Sequence changes in a nanobody designed against a Mucilaginibacter cupin domain-containing protein

Target sequence: MIIKKILAELGTTDRPLSKIIKTGDSFKTMAIGLKKGVTWRDHKAIMPTKLMVMEGRVTYVQGEKKVELDKFDDLDIPVNIVHSLQAAENSICILIQG

Starting nanobody, numbered sequentially along the chain: DVQLVESGGGVVQPGGSLRLSCVASGYTVSYQQEGWYRQAPGKEREKVAHISTSGSTYYADSAKGRFTISRDESKNTVYLQMNSLRPEDTAAYYCRAILSSEISEYWGQGTLVTVSS

All structures, and the effect of every mutation, are computational predictions rather than measurements.

The first trial changes nanobody Gln33 to Glu in CDR1 and Ile98 to Val in CDR3. Gln33 hydrogen bonds to target Asp73, and Ile98 rests against it. The pair is computed to be strongly unfavorable, and the starting design remains the incumbent. The variant cannot be placed reliably, perhaps because Glu repels the aspartate or the shorter Val leaves a gap.

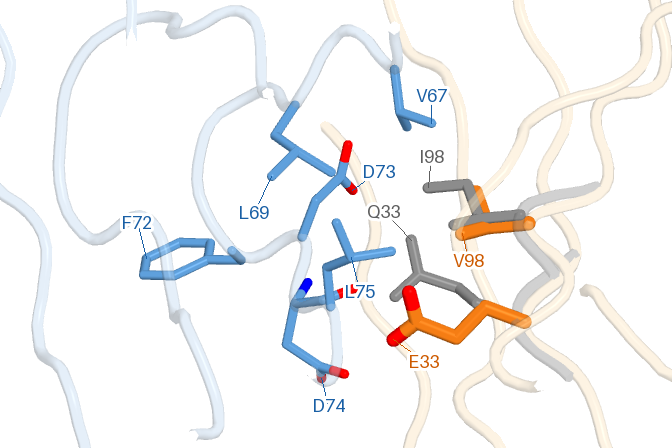
Gln33 to Glu and Ile98 to Val near target Asp73, with old side chains gray, new ones orange and target residues blue. Only one of the repeated predictions is pictured each time, with dashes for its possible hydrogen bonds; a bond that most other predictions lack is treated as absent in the text.

Trial 2 changes Ile98 to Tyr and Ser100 to Leu, also in CDR3. Ser100 touches target Asp76 and hydrogen bonds to its backbone. The modelled interaction gets much weaker, and no dependable binding mode emerges. Both replacements are larger and may crowd the interface, and Leu lacks a hydroxyl for the bond.

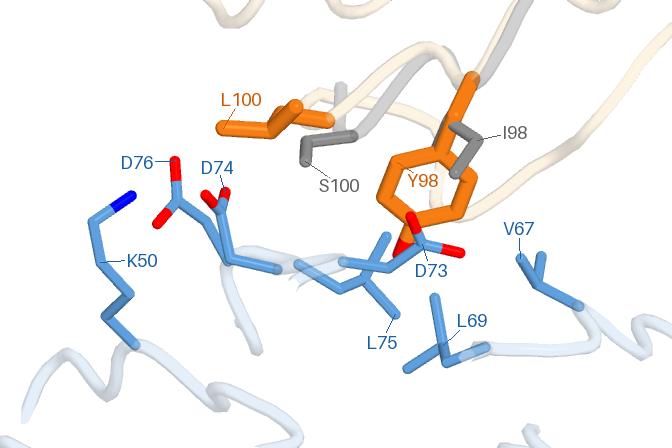
Ile98 to Tyr and Ser100 to Leu near target Asp73 and Asp76.

Trial 3 makes Arg96 to Ala and Ser104 to Leu in CDR3. Arg96 forms a salt bridge with target Asp73 and a hydrogen bond to the Glu68 backbone, while Ser104 only grazes target Val67. These mutations are expected to reduce affinity sharply. The binding geometry becomes uncertain, plausibly because the acidic surface loses a positive partner.

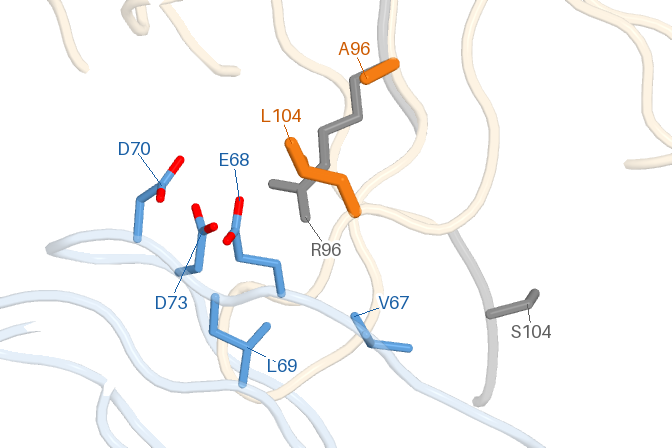
Arg96 to Ala and Ser104 to Leu near target Val67, Glu68 and Asp73.

Trial 4 changes Tyr31 to Ser in CDR1 and Ser52 to Asn in CDR2, neither of which consistently touches the target. The predicted effect is positive, and this variant becomes the incumbent. Ser31 makes no lasting contact, Asn52 brushes target Asp74, and nanobody Gln33 now leans on target Asp73. These small differences do not clearly explain the gain.

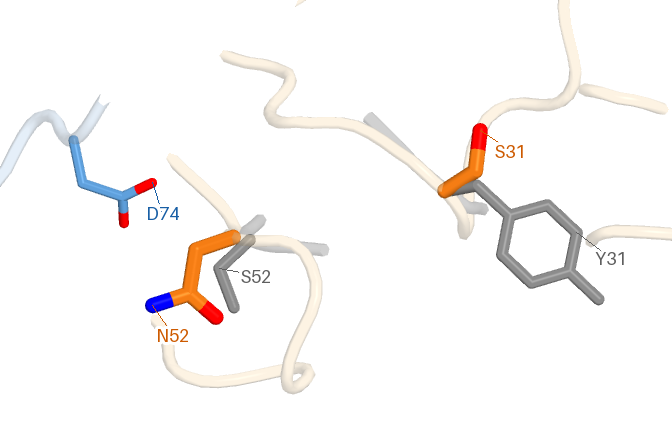
Tyr31 to Ser and Ser52 to Asn, shown with target Asp74.

Trial 5 introduces Gln33 to Tyr and Ile98 to Met. Both original residues contact target Asp73, and Gln33 hydrogen bonds to it and to the Asp74 backbone. The result is computed to be highly unfavorable, with no trustworthy placement. Neither replacement is charged, so shape probably matters here too.

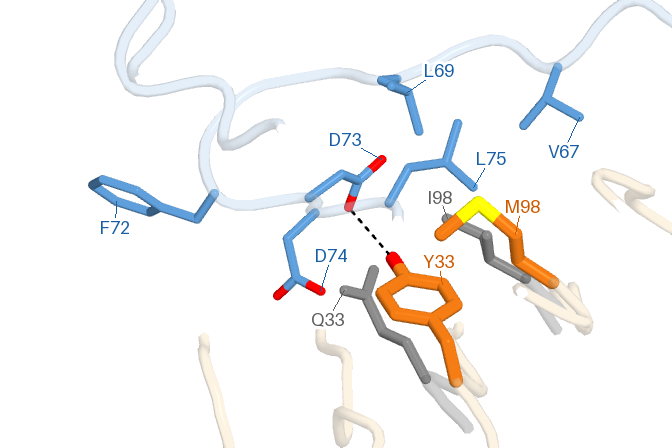
Gln33 to Tyr and Ile98 to Met near target Asp73 and Asp74.

Trial 6 makes Tyr58 to Arg in CDR2 and Glu102 to Ile in CDR3. Tyr58 lies against target Phe72, and the Glu102 backbone hydrogen bonds to target Lys65. The predicted effect is neutral, so the incumbent stays. Both contacts survive, suggesting that neither needs its original side chain. Elsewhere, Gln33 shifts from target Asp73 toward Asp74, nanobody His50 meets target Asp73, and Ser100 loses its packing against target Asp76.

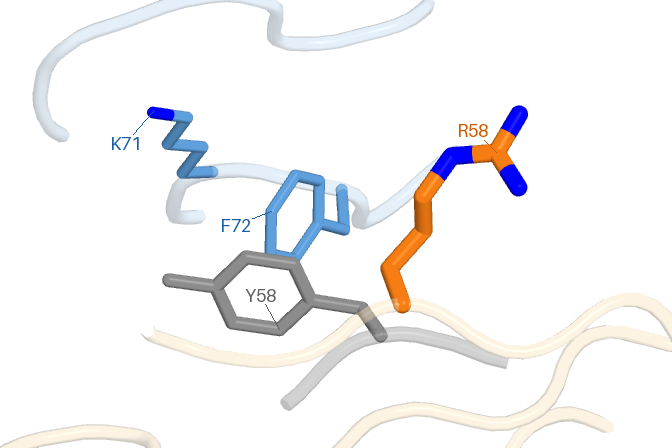
Tyr58 to Arg beside target Lys71 and Phe72.

In trial 7, the mutations are Ile98 to Asn and Ser100 to Lys, at residues that contact target Asp73 and Asp76, respectively. Expected affinity falls steeply, and the model cannot settle on a complex. Although Lys could complement an aspartate, fit may matter more than charge at these positions.

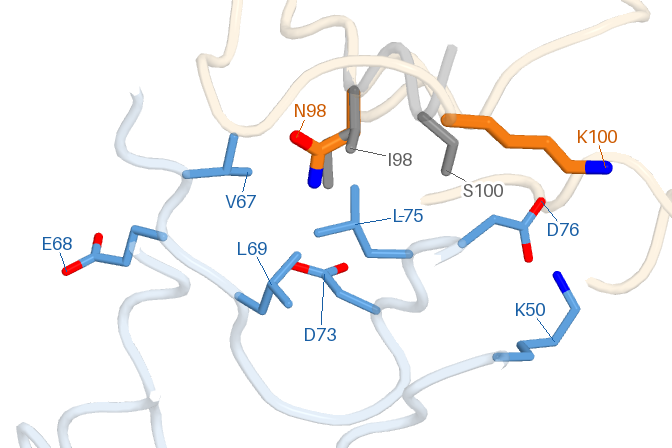
Ile98 to Asn and Ser100 to Lys near target Asp73 and Asp76.

Trial 8 changes Arg96 to Leu and Glu102 to Leu. Arg96 engages target Asp73 and Glu68, and the Glu102 backbone bonds to target Lys65. The modelled interaction weakens greatly, leaving the nanobody's position unresolved. Since Ile was tolerated at 102, losing the arginine is the likelier cause.

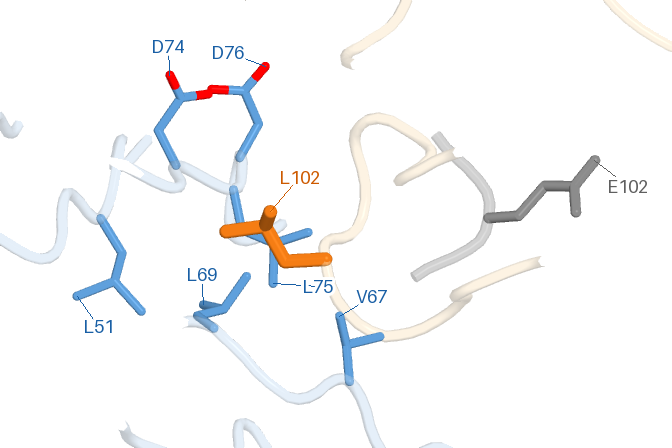
Glu102 to Leu, shown with target Val67, Leu75 and Asp76.

Trial 9 combines Tyr58 to Pro with Glu105 to Gln in CDR3. Tyr58 contacts target Phe72, while Glu105 rests on target Val67 and hydrogen bonds to the Glu68 backbone. The pair is computed to be favorable and joins the incumbent. Pro58 still meets Phe72, and Gln105 keeps the Val67 contact but loses the hydrogen bond. Gln33, His50 and Ser100 rearrange much as in trial 6, with Gln33 now also bonding to the target Asp74 side chain. Removing a negative charge near target Glu68 may help, though neither mutation is tested alone.

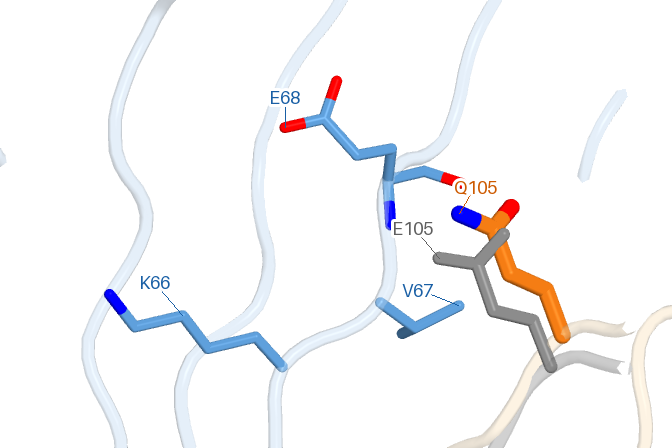
Glu105 to Gln beside target Lys66, Val67 and Glu68.

Trial 10 changes Thr53 to Ser in CDR2 and Ile103 to Val in CDR3. Thr53 hydrogen bonds to target Lys50 and Asp74, and Ile103 sits against target Tyr60, Lys65, Val67 and Leu75. The modelled interaction gets stronger, and both mutations are carried forward. Ser53 keeps the hydrogen bonds and adds one from its backbone to Asp74. Val103 exchanges Leu75 for Lys66, and framework Lys47 gains contact with target Phe72. The smaller side chains may allow a closer fit while preserving the chemistry.

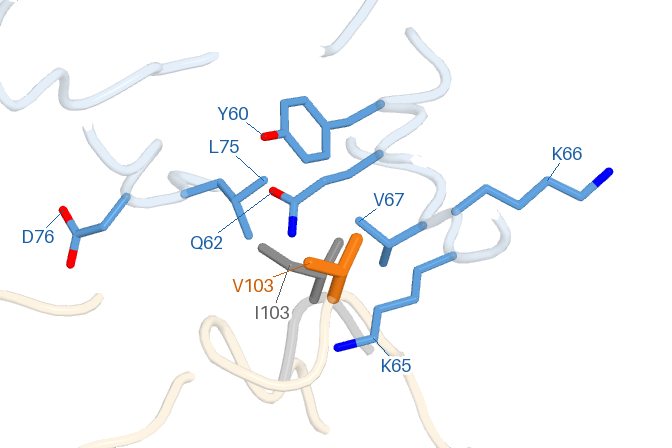
Ile103 to Val among target Tyr60, Lys65, Lys66, Val67 and Leu75.

Trial 11 makes Ser101 to Tyr and Val103 to Ala in CDR3. Ser101 skims target Lys65, whereas Val103 covers target Tyr60, Lys65, Lys66 and Val67. The predicted effect is negative. Tyr101 finds no stable partner, and Ala103 reaches only Lys65, so it is probably too small to fill the site. The Glu102 backbone bonds to Lys65 again, but Lys47 leaves target Phe72.

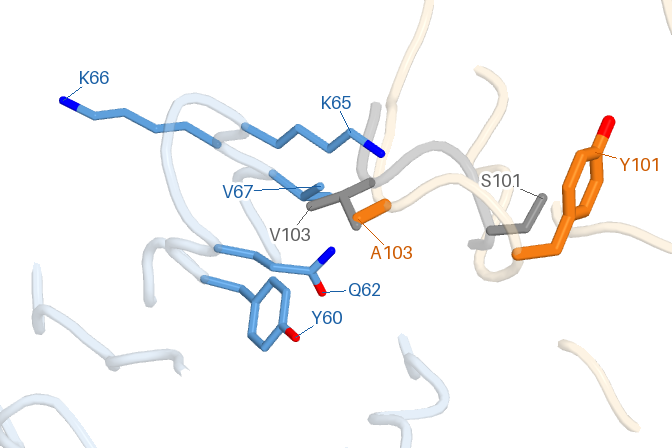
Ser101 to Tyr and Val103 to Ala near target Tyr60, Lys65 and Val67.

Trial 12 changes His50 to Tyr in CDR2 and Ser100 to Glu. His50 contacts target Phe72 and hydrogen bonds to Asp73, while Ser100 bonds to the target Asp76 backbone. A large reduction in affinity is expected, and no credible arrangement is found. Either larger side chain could disrupt these bonds, and Glu may also repel Asp76.

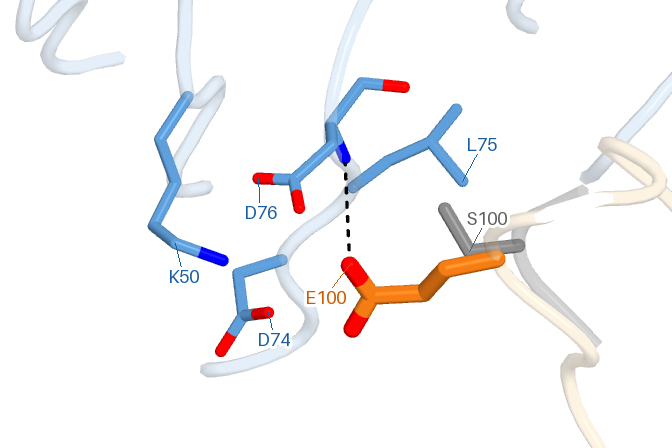
Ser100 to Glu near target Asp74, Leu75 and Asp76.

Trial 13 introduces Glu102 to Arg and Ser104 to Lys, at residues in marginal contact with target Lys65 and Val67, respectively. The modelled interaction is essentially unchanged, and the incumbent is retained. The new residues remain just as peripheral, which probably explains why even a charge reversal is tolerated.

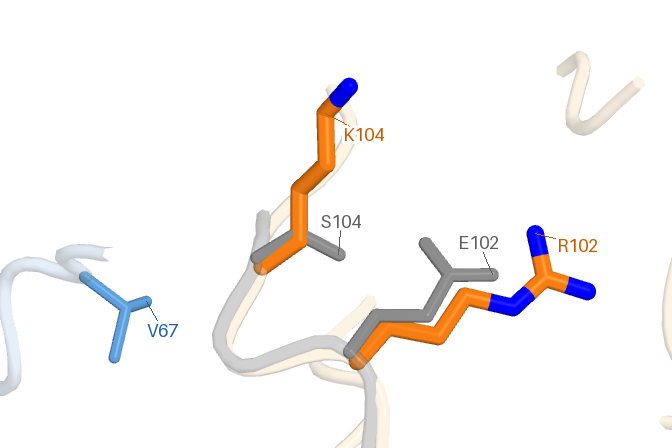
Glu102 to Arg and Ser104 to Lys, shown with target Val67.

Trial 14 makes Val103 to Glu and Ser104 to Tyr. Val103 occupies the patch around target Tyr60 and Val67, and Ser104 lies at its edge. The predicted effect is strongly negative, with no well-defined complex. Despite the nearby lysines, this patch probably prefers nonpolar contact to a carboxylate, although the bulky Tyr may contribute.

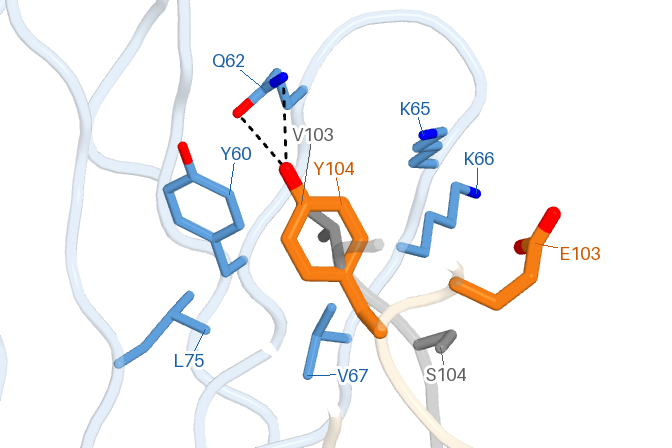
Val103 to Glu and Ser104 to Tyr near target Tyr60, Lys65 and Val67.

Trial 15 changes Asn52 to Arg and Pro58 to Ser. Asn52 lightly touches target Phe72 and Asp74, and Pro58 rests on Phe72. These mutations are expected to reduce affinity. Ser58 keeps its contact, and Arg52 gains a salt bridge with Asp74 and a hydrogen bond to the Phe72 backbone. However, Ser53 loses its bonds to target Lys50 and Asp74, suggesting that the arginine displaces more valuable interactions.

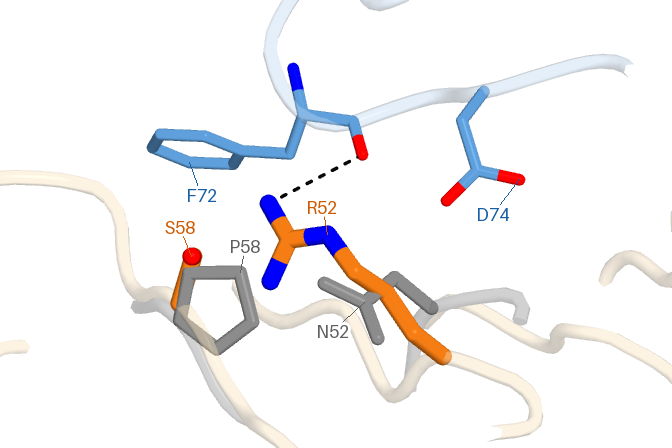
Asn52 to Arg and Pro58 to Ser beside target Phe72 and Asp74.

Trial 16 makes Ser53 to Asp and Tyr59 to Arg in CDR2. Ser53 hydrogen bonds to target Lys50 and Asp74, while Tyr59 hardly reaches target Phe72. The pair is computed to be very unfavorable. Arg59 stays peripheral, but Asp53 holds no lasting contact, probably because Asp74 repels it. Among other shifts, Arg96 loses a salt bridge with target Asp70 and Lys47 leaves Phe72.

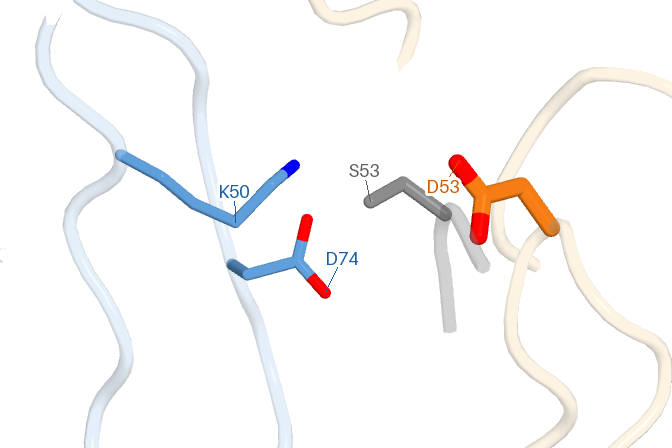
Ser53 to Asp near target Lys50 and Asp74.

The best design overall comes from trial 10 and carries Tyr31 to Ser, Ser52 to Asn, Thr53 to Ser, Tyr58 to Pro, Ile103 to Val and Glu105 to Gln. Its interface is modelled with confidence, and its predicted interaction is much stronger than at the start.

Final sequence: DVQLVESGGGVVQPGGSLRLSCVASGYTVSSQQEGWYRQAPGKEREKVAHINSSGSTPYADSAKGRFTISRDESKNTVYLQMNSLRPEDTAAYYCRAILSSEVSQYWGQGTLVTVSS

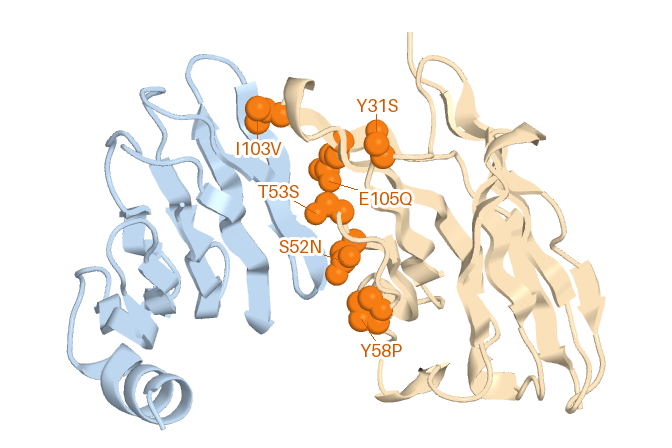
The final complex, with the target pale blue, the nanobody pale orange and side chains that differ from the start as orange spheres.

The predictions favor a binder that meets the target's acidic stretch with positive charges and hydrogen bond donors. Nanobody Arg96 and Lys47 pair with target Asp70 and Asp73, supported by Tyr37 at Asp70 and His50 at Asp73. Neutral polar Gln33 and Ser53 engage target Asp74, with Ser53 also reaching Lys50. Ile98 fits against target Asp73, and a small hydroxyl at 100 suits the target Asp76 backbone. Position 103 favors a medium, branched nonpolar residue against target Tyr60 and Val67, with neutral Gln105 alongside. Varied side chains at 58 can contact target Phe72, and 102 appears permissive.

Because every trial pairs mutations, these preferences are inferences. The predictions argue against acidic residues at 33, 53, 100 or 103, removing Arg96, replacing Ile98, enlarging Ser100, shrinking 103 to Ala, or adding a salt bridge at the expense of existing hydrogen bonds.